Scientist: The surface this binder covers is a helical stretch and neighbouring strands on a MOSC domain-containing protein from Gammaproteobacteria.

The target is: MPTHVSRLFAWLNVWRADELQGRLIDIFVAPQAGAAMRRVTSADCIAGAGLDGDRYALGRGHWIKTDGCEVTLVAREDLERATRRGGQSFAEGEHRRNLVIEGIPLDALRRRRVRIGEVLFEFHRLRPPCGYLDRLLQPGAGKALGRGAGVGLRVLEAGRIRVGDPVQVLQPDGASGETPDQR

The starting 90-residue minibinder is: GLEGLTKAEQIDVVFAQYRPIRRRVFAELMRNLAELMRAYAEAVADGSMSPEEIAAEMEKYWQKIERVLDEMERISKEQQRALEAIRKQP

Colleague: Two binder helices lie against that surface. Every structure and outcome we discuss is predicted, not measured.

Scientist: Assume we change binder aspartate 12 to serine, phenylalanine 15 to leucine and arginine 87 to tyrosine. They touch target Gln21, Glu19 through Gln21, and Arg115, respectively. Is binding predicted to drop?

Colleague: No, it's predicted to stay about level, so the start remains our working design. Binder Ser12 still hydrogen-bonds to target Gln21. The leucine covers less and the tyrosine more, which may cancel out.

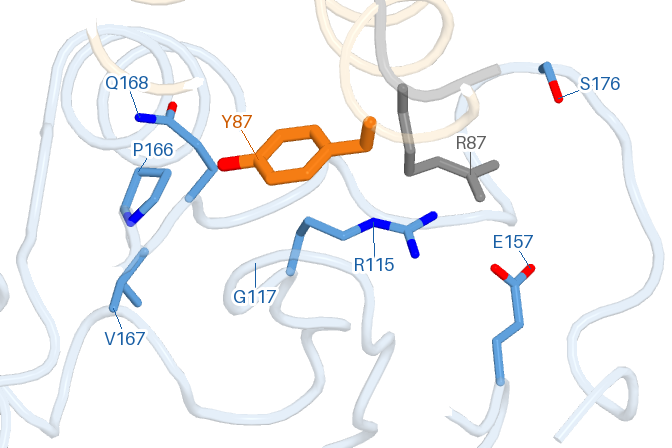
Arginine 87 to tyrosine, old side chain gray and new orange, with target residues including Arg115, Pro166 and Gln168 in blue. Each close-up shows one of several predicted models, with close polar atoms joined by dashes; some don't hold up in repeat predictions, and the text doesn't count them.

Scientist: In the second helix, binder Gln79 grazes target Asp18. Does glutamine 79 to lysine weaken or strengthen the association?

Colleague: It's predicted to strengthen it, and the edit is kept. The lysine hydrogen-bonds to the target's Asp18 backbone and forms a salt bridge with its Glu19, so positive charge probably suits this acidic patch.

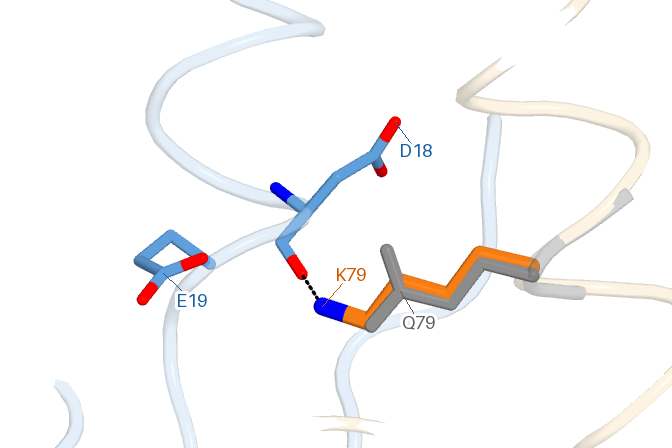
Glutamine 79 to lysine, beside target Asp18 and Glu19.

Scientist: Binder Trp62 rests on target His4 and Val5, while binder Glu66 bonds with target His4 and Arg7. How do tryptophan 62 to glutamine and glutamate 66 to asparagine affect the favourability of binding?

Colleague: It goes down in the prediction. Neither replacement holds a steady contact, suggesting that ring packing, charge pairing or both matter here.

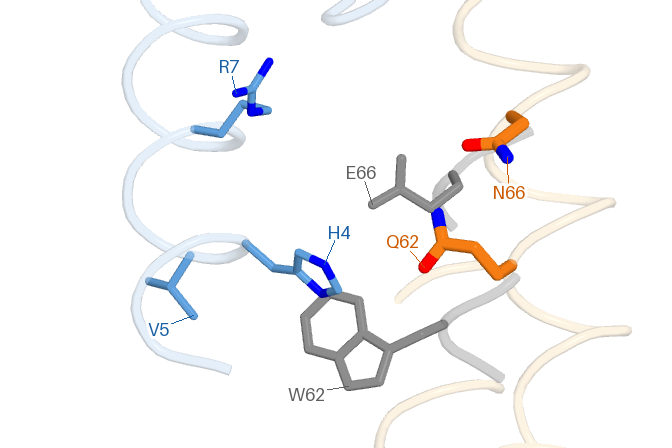
Tryptophan 62 to glutamine and glutamate 66 to asparagine, near target His4, Val5 and Arg7.

Scientist: Suppose we change serine 76 to tyrosine and lysine 77 to glutamine. The serine touches target Trp11, Asp18 and Gln171; the lysine hardly reaches the target. Is binding predicted to drop?

Colleague: No, it's predicted to rise, and both edits carry forward. The tyrosine lies against target Trp11, Val14, Asp18 and Pro180, while the glutamine makes no lasting contact. Broader packing may help, though this variant doesn't separate the edits.

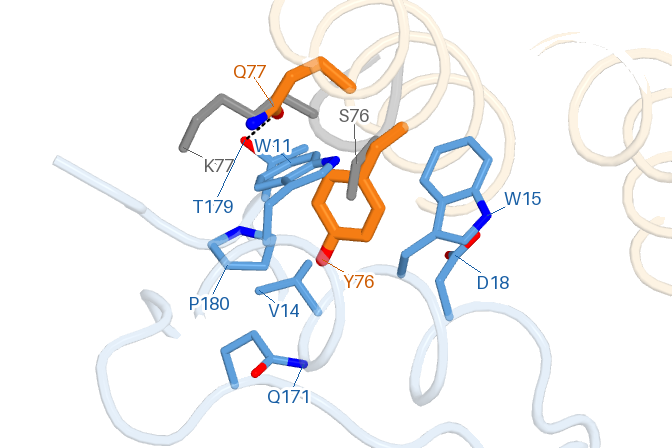
Serine 76 to tyrosine and lysine 77 to glutamine, near target Trp11, Val14 and Asp18.

Scientist: Next come phenylalanine 15 to tryptophan, methionine 72 to histidine and arginine 87 to serine. The old residues meet target Gln21, Trp15 and Arg115, respectively. Weaker or stronger?

Colleague: Far weaker, as modelled. The binder shifts, and the new residues meet target Gln168, Trp11 and Trp15, and Arg115. Burying a polar histidine against the target's tryptophans might contribute.

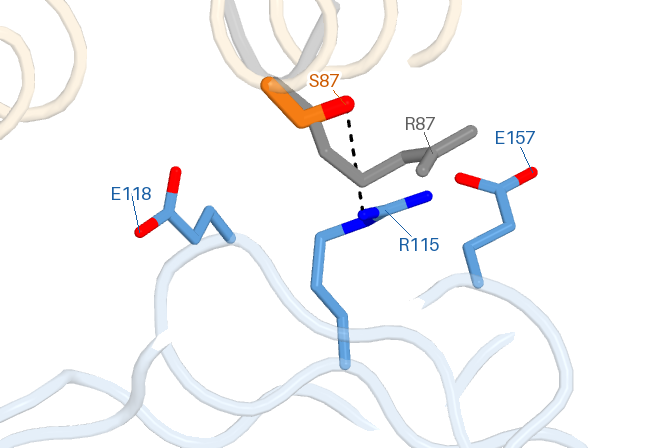
Arginine 87 to serine near target Arg115, Glu118 and Glu157, with the old binder laid onto the new pose.

Scientist: How is binding affected by glutamine 77 to lysine, lysine 79 to glutamine and arginine 87 to tyrosine? The first position is free, the second now pairs with target Asp18, and the third touches target Arg115.

Colleague: Its predicted favourability falls sharply. The tyrosine hydrogen-bonds to target Gln168, but neither other replacement holds the target. Losing the salt bridge is a likely cost.

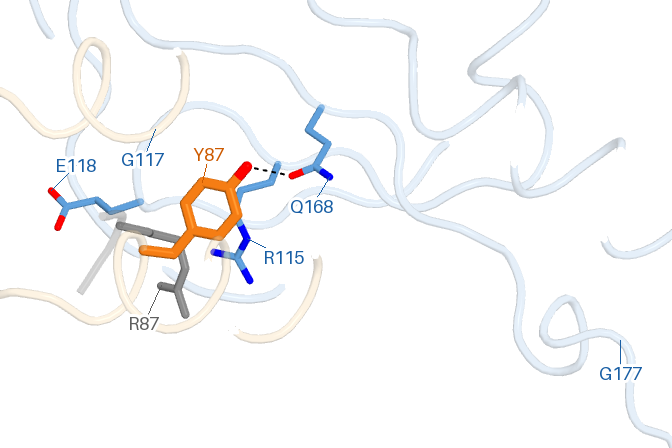
Arginine 87 to tyrosine, near target Arg115 and Gln168.

Scientist: Assume phenylalanine 15 to tryptophan, glutamine 80 to methionine and glutamate 84 to lysine. The phenylalanine touches target Gln21, the glutamine bonds to target Asp18, and the glutamate has no steady partner. Is binding predicted to drop?

Colleague: No, it's predicted to rise, and this becomes the working design. The tryptophan spans target Asp18 through Gln21, plus Gln168; the methionine only brushes the target and the lysine stays free. The larger ring plausibly helps, though the same edit appeared in a much poorer variant.

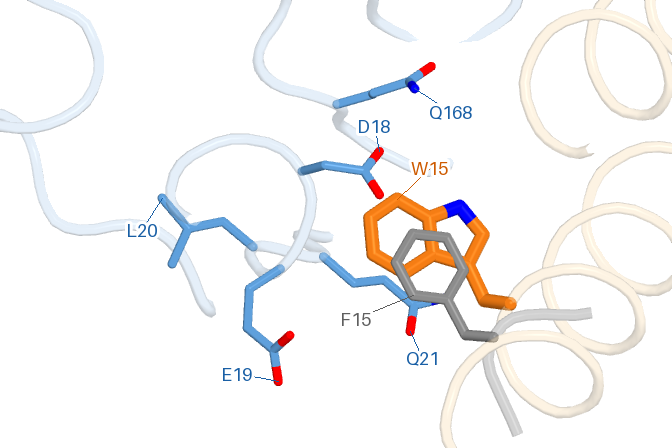
Phenylalanine 15 to tryptophan, beside target Asp18 through Gln21 and Gln168.

Scientist: Do leucine 29 to methionine, tryptophan 62 to threonine and glutamate 66 to histidine weaken or strengthen the association? Together, the old residues cover target His4, Val5, Arg7 and Leu8.

Colleague: They're predicted to weaken it. The methionine retains target Leu8, but the threonine reaches only target His4, and the histidine hydrogen-bonds to target Arg7 without a salt bridge. Reduced packing and charge pairing probably both count.

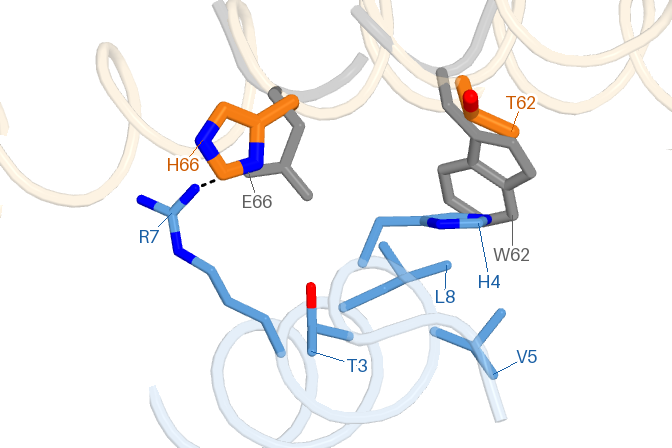
Tryptophan 62 to threonine and glutamate 66 to histidine, near target His4, Val5, Arg7 and Leu8.

Scientist: The binder's Trp15 covers the patch around target Leu20, and binder Met72 touches the target's own Trp15. How do tryptophan 15 to arginine and methionine 72 to histidine affect favourability?

Colleague: It's computed to go down. The histidine hydrogen-bonds to target Trp11, but the arginine rests only on target Gln21, probably a poor substitute for a broad ring.

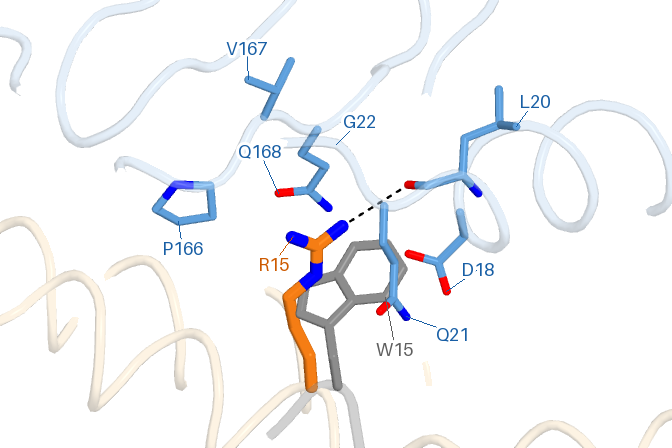
Tryptophan 15 to arginine, near target Asp18, Leu20 and Gln21.

Scientist: Binder Lys79 holds both the backbone and side chain of target Asp18. With lysine 79 to arginine, is binding predicted to drop?

Colleague: Yes, it's predicted to drop. Arginine keeps the salt bridge but loses the backbone bond and packing, so shape seems to matter alongside charge.

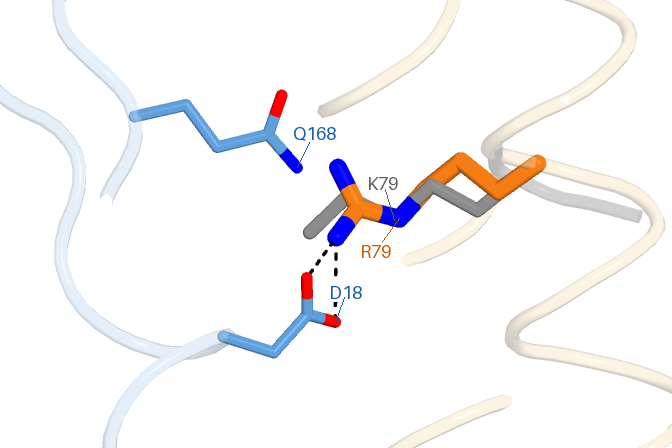
Lysine 79 to arginine, near target Asp18 and Gln168.

Scientist: Binder Tyr76 sits against target Trp11, Val14 and Asp18. Does tyrosine 76 to alanine weaken or strengthen the association?

Colleague: It greatly weakens it in the prediction. Alanine touches only target Trp11, and binder Lys79 stops packing against target Asp18. This lone edit suggests the ring both fills space and supports its neighbour.

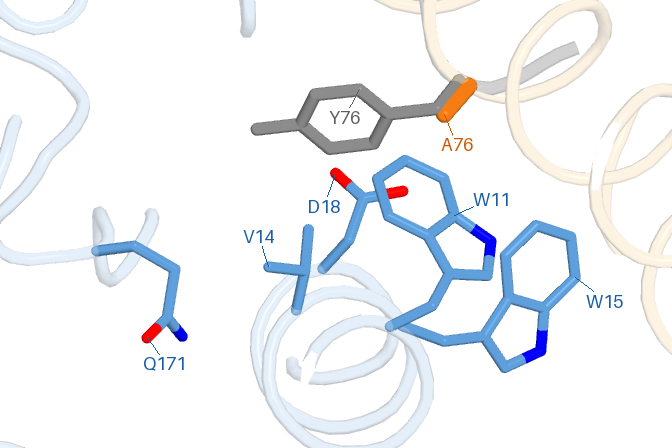
Tyrosine 76 to alanine, beside target Trp11, Val14 and Asp18.

Scientist: How is favourability affected by alanine 41 to lysine, tryptophan 62 to phenylalanine and arginine 87 to glutamate? The alanine is free, the tryptophan covers target His4, Val5 and Leu8, and the arginine adjoins target Arg115.

Colleague: It's predicted to fall steeply, even though the glutamate pairs with target Arg115. The lysine stays free, and the phenylalanine trades target Leu8 for Met1. These contacts don't readily explain so large a loss.

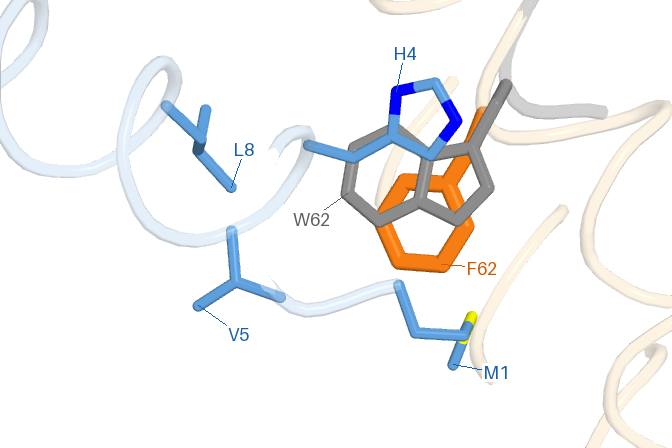
Tryptophan 62 to phenylalanine, near target Met1, His4, Val5 and Leu8.

Scientist: Assume leucine 33 to valine, aspartate 70 to asparagine and glutamate 73 to aspartate. The leucine touches target Leu8, and both acids pair with target Arg7. Is binding predicted to drop?

Colleague: Yes, a drop is predicted. Both salt bridges go, though the asparagine hydrogen-bonds to target Arg7, and the valine scarcely reaches target Leu8. Charge and reach both appear useful.

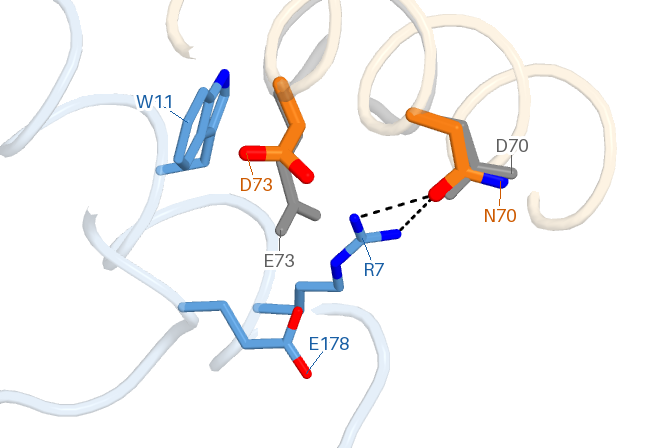
Aspartate 70 to asparagine and glutamate 73 to aspartate, near target Arg7 and Trp11.

Scientist: Take tyrosine 76 to serine, methionine 80 to glutamine and arginine 87 to tyrosine. The old residues respectively cover the patch around target Val14, skim target Leu170 and touch target Arg115. Weaker or stronger?

Colleague: Much weaker, by prediction. The serine bonds to target Asp18 but leaves target Val14, while the other two pack more widely around the strands. Losing the ring at 76 probably dominates, given the alanine variant.

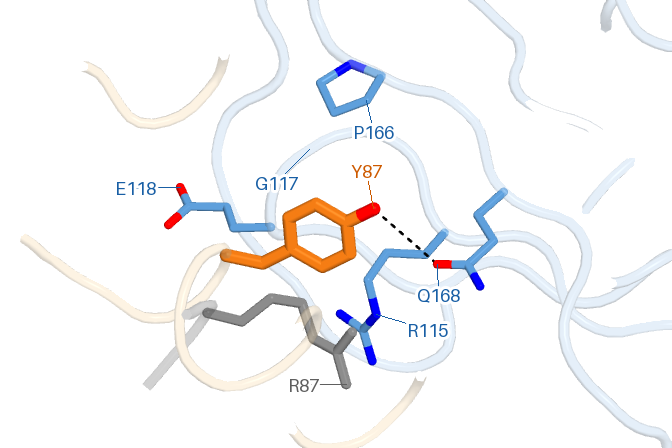
Arginine 87 to tyrosine, near target Arg115, Glu118 and Pro166.

Scientist: Binder Trp15 and Lys79 both touch target Asp18. How do tryptophan 15 to arginine and lysine 79 to glutamine affect favourability?

Colleague: It goes far down in the model. The glutamine barely reaches target Asp18, and the arginine sits on target Gln21 near the positive Arg23. Repulsion may compound the lost packing and salt bridge.

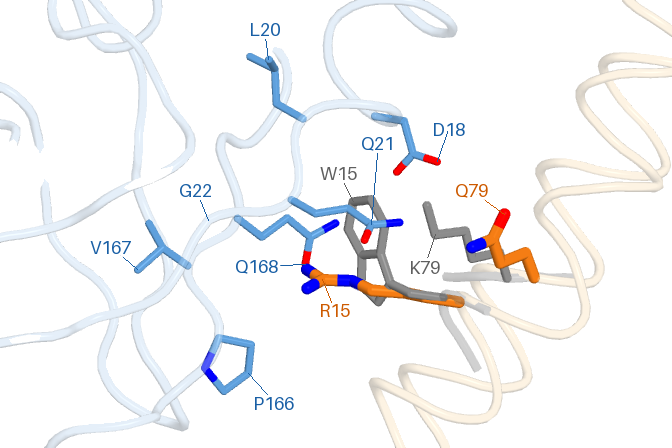
Tryptophan 15 to arginine and lysine 79 to glutamine, near target Asp18 and Gln21.

Scientist: Suppose we change glutamate 59 to serine, aspartate 70 to arginine and arginine 87 to asparagine. Their partners are target His4, Arg7 and Arg115, respectively. Is binding predicted to drop?

Colleague: Yes, it's predicted to drop a long way. The first two lose their partners, and the asparagine makes only glancing contact. Reversing a charge beside target Arg7 is plausibly part of the cost.

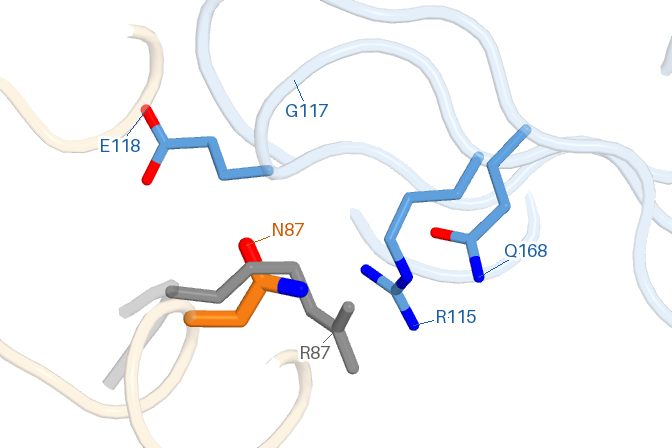
Arginine 87 to asparagine, near target Arg115, Gly117 and Glu118.

Scientist: Binder Arg87 lies against the like-charged target Arg115. Does arginine 87 to tyrosine alone weaken or strengthen the association?

Colleague: It's predicted to weaken it. The tyrosine hydrogen-bonds to target Gln168, but binder Trp15 loses target Asp18 and Glu19, and binder Asp12 loses target Gln21. Those losses may outweigh the local gain.

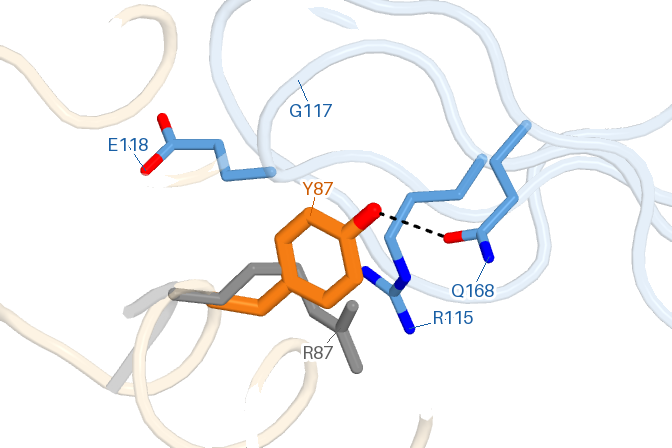
Arginine 87 to tyrosine, near target Arg115, Gly117 and Gln168.

Scientist: Binder Phe26 leans on target Trp15. How does phenylalanine 26 to methionine affect favourability?

Colleague: It's essentially unaffected in the prediction, so the working design stays. The methionine touches target Leu12 and Trp15, while binder Val25 loses that tryptophan, perhaps an even hydrophobic trade.

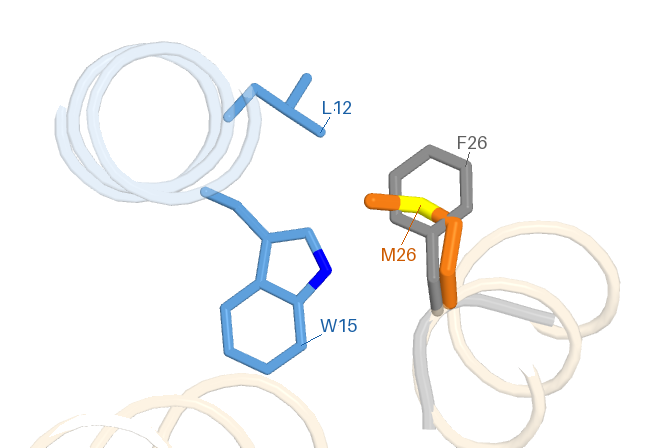
Phenylalanine 26 to methionine, beside target Leu12 and Trp15.

Scientist: Which design comes out best?

Colleague: The one carrying Trp15, Tyr76, Gln77, Lys79, Met80 and Lys84. It's predicted to bind far better than the start, with a confidently modelled interface.

Its sequence is: GLEGLTKAEQIDVVWAQYRPIRRRVFAELMRNLAELMRAYAEAVADGSMSPEEIAAEMEKYWQKIERVLDEMERIYQEKMRALKAIRKQP

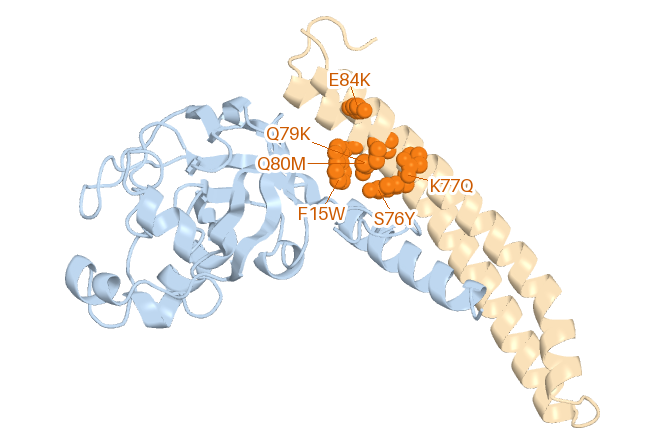
The final complex, target pale blue and binder pale orange, with side chains that differ from the start as orange spheres.

Scientist: So what does this target want from a binder?

Colleague: The predictions most clearly favour tyrosine at binder position 76, against target Trp11, Val14 and Asp18, and lysine at 79, holding that aspartate. Combined edits also point to tryptophans at binder 15 and 62, and acids at 59, 66, 70 and 73 facing target His4 and Arg7. Hydrophobic side chains cover target Leu8 and Trp15, with phenylalanine or methionine serving at binder 26.

They argue against shrinking the rings at binder 15, 62 and 76, removing those acids, or assuming arginine can replace lysine. Even binder Arg87, beside a like charge, is replaced in no improved variant, so judge each new contact by what the rest of the interface gives up.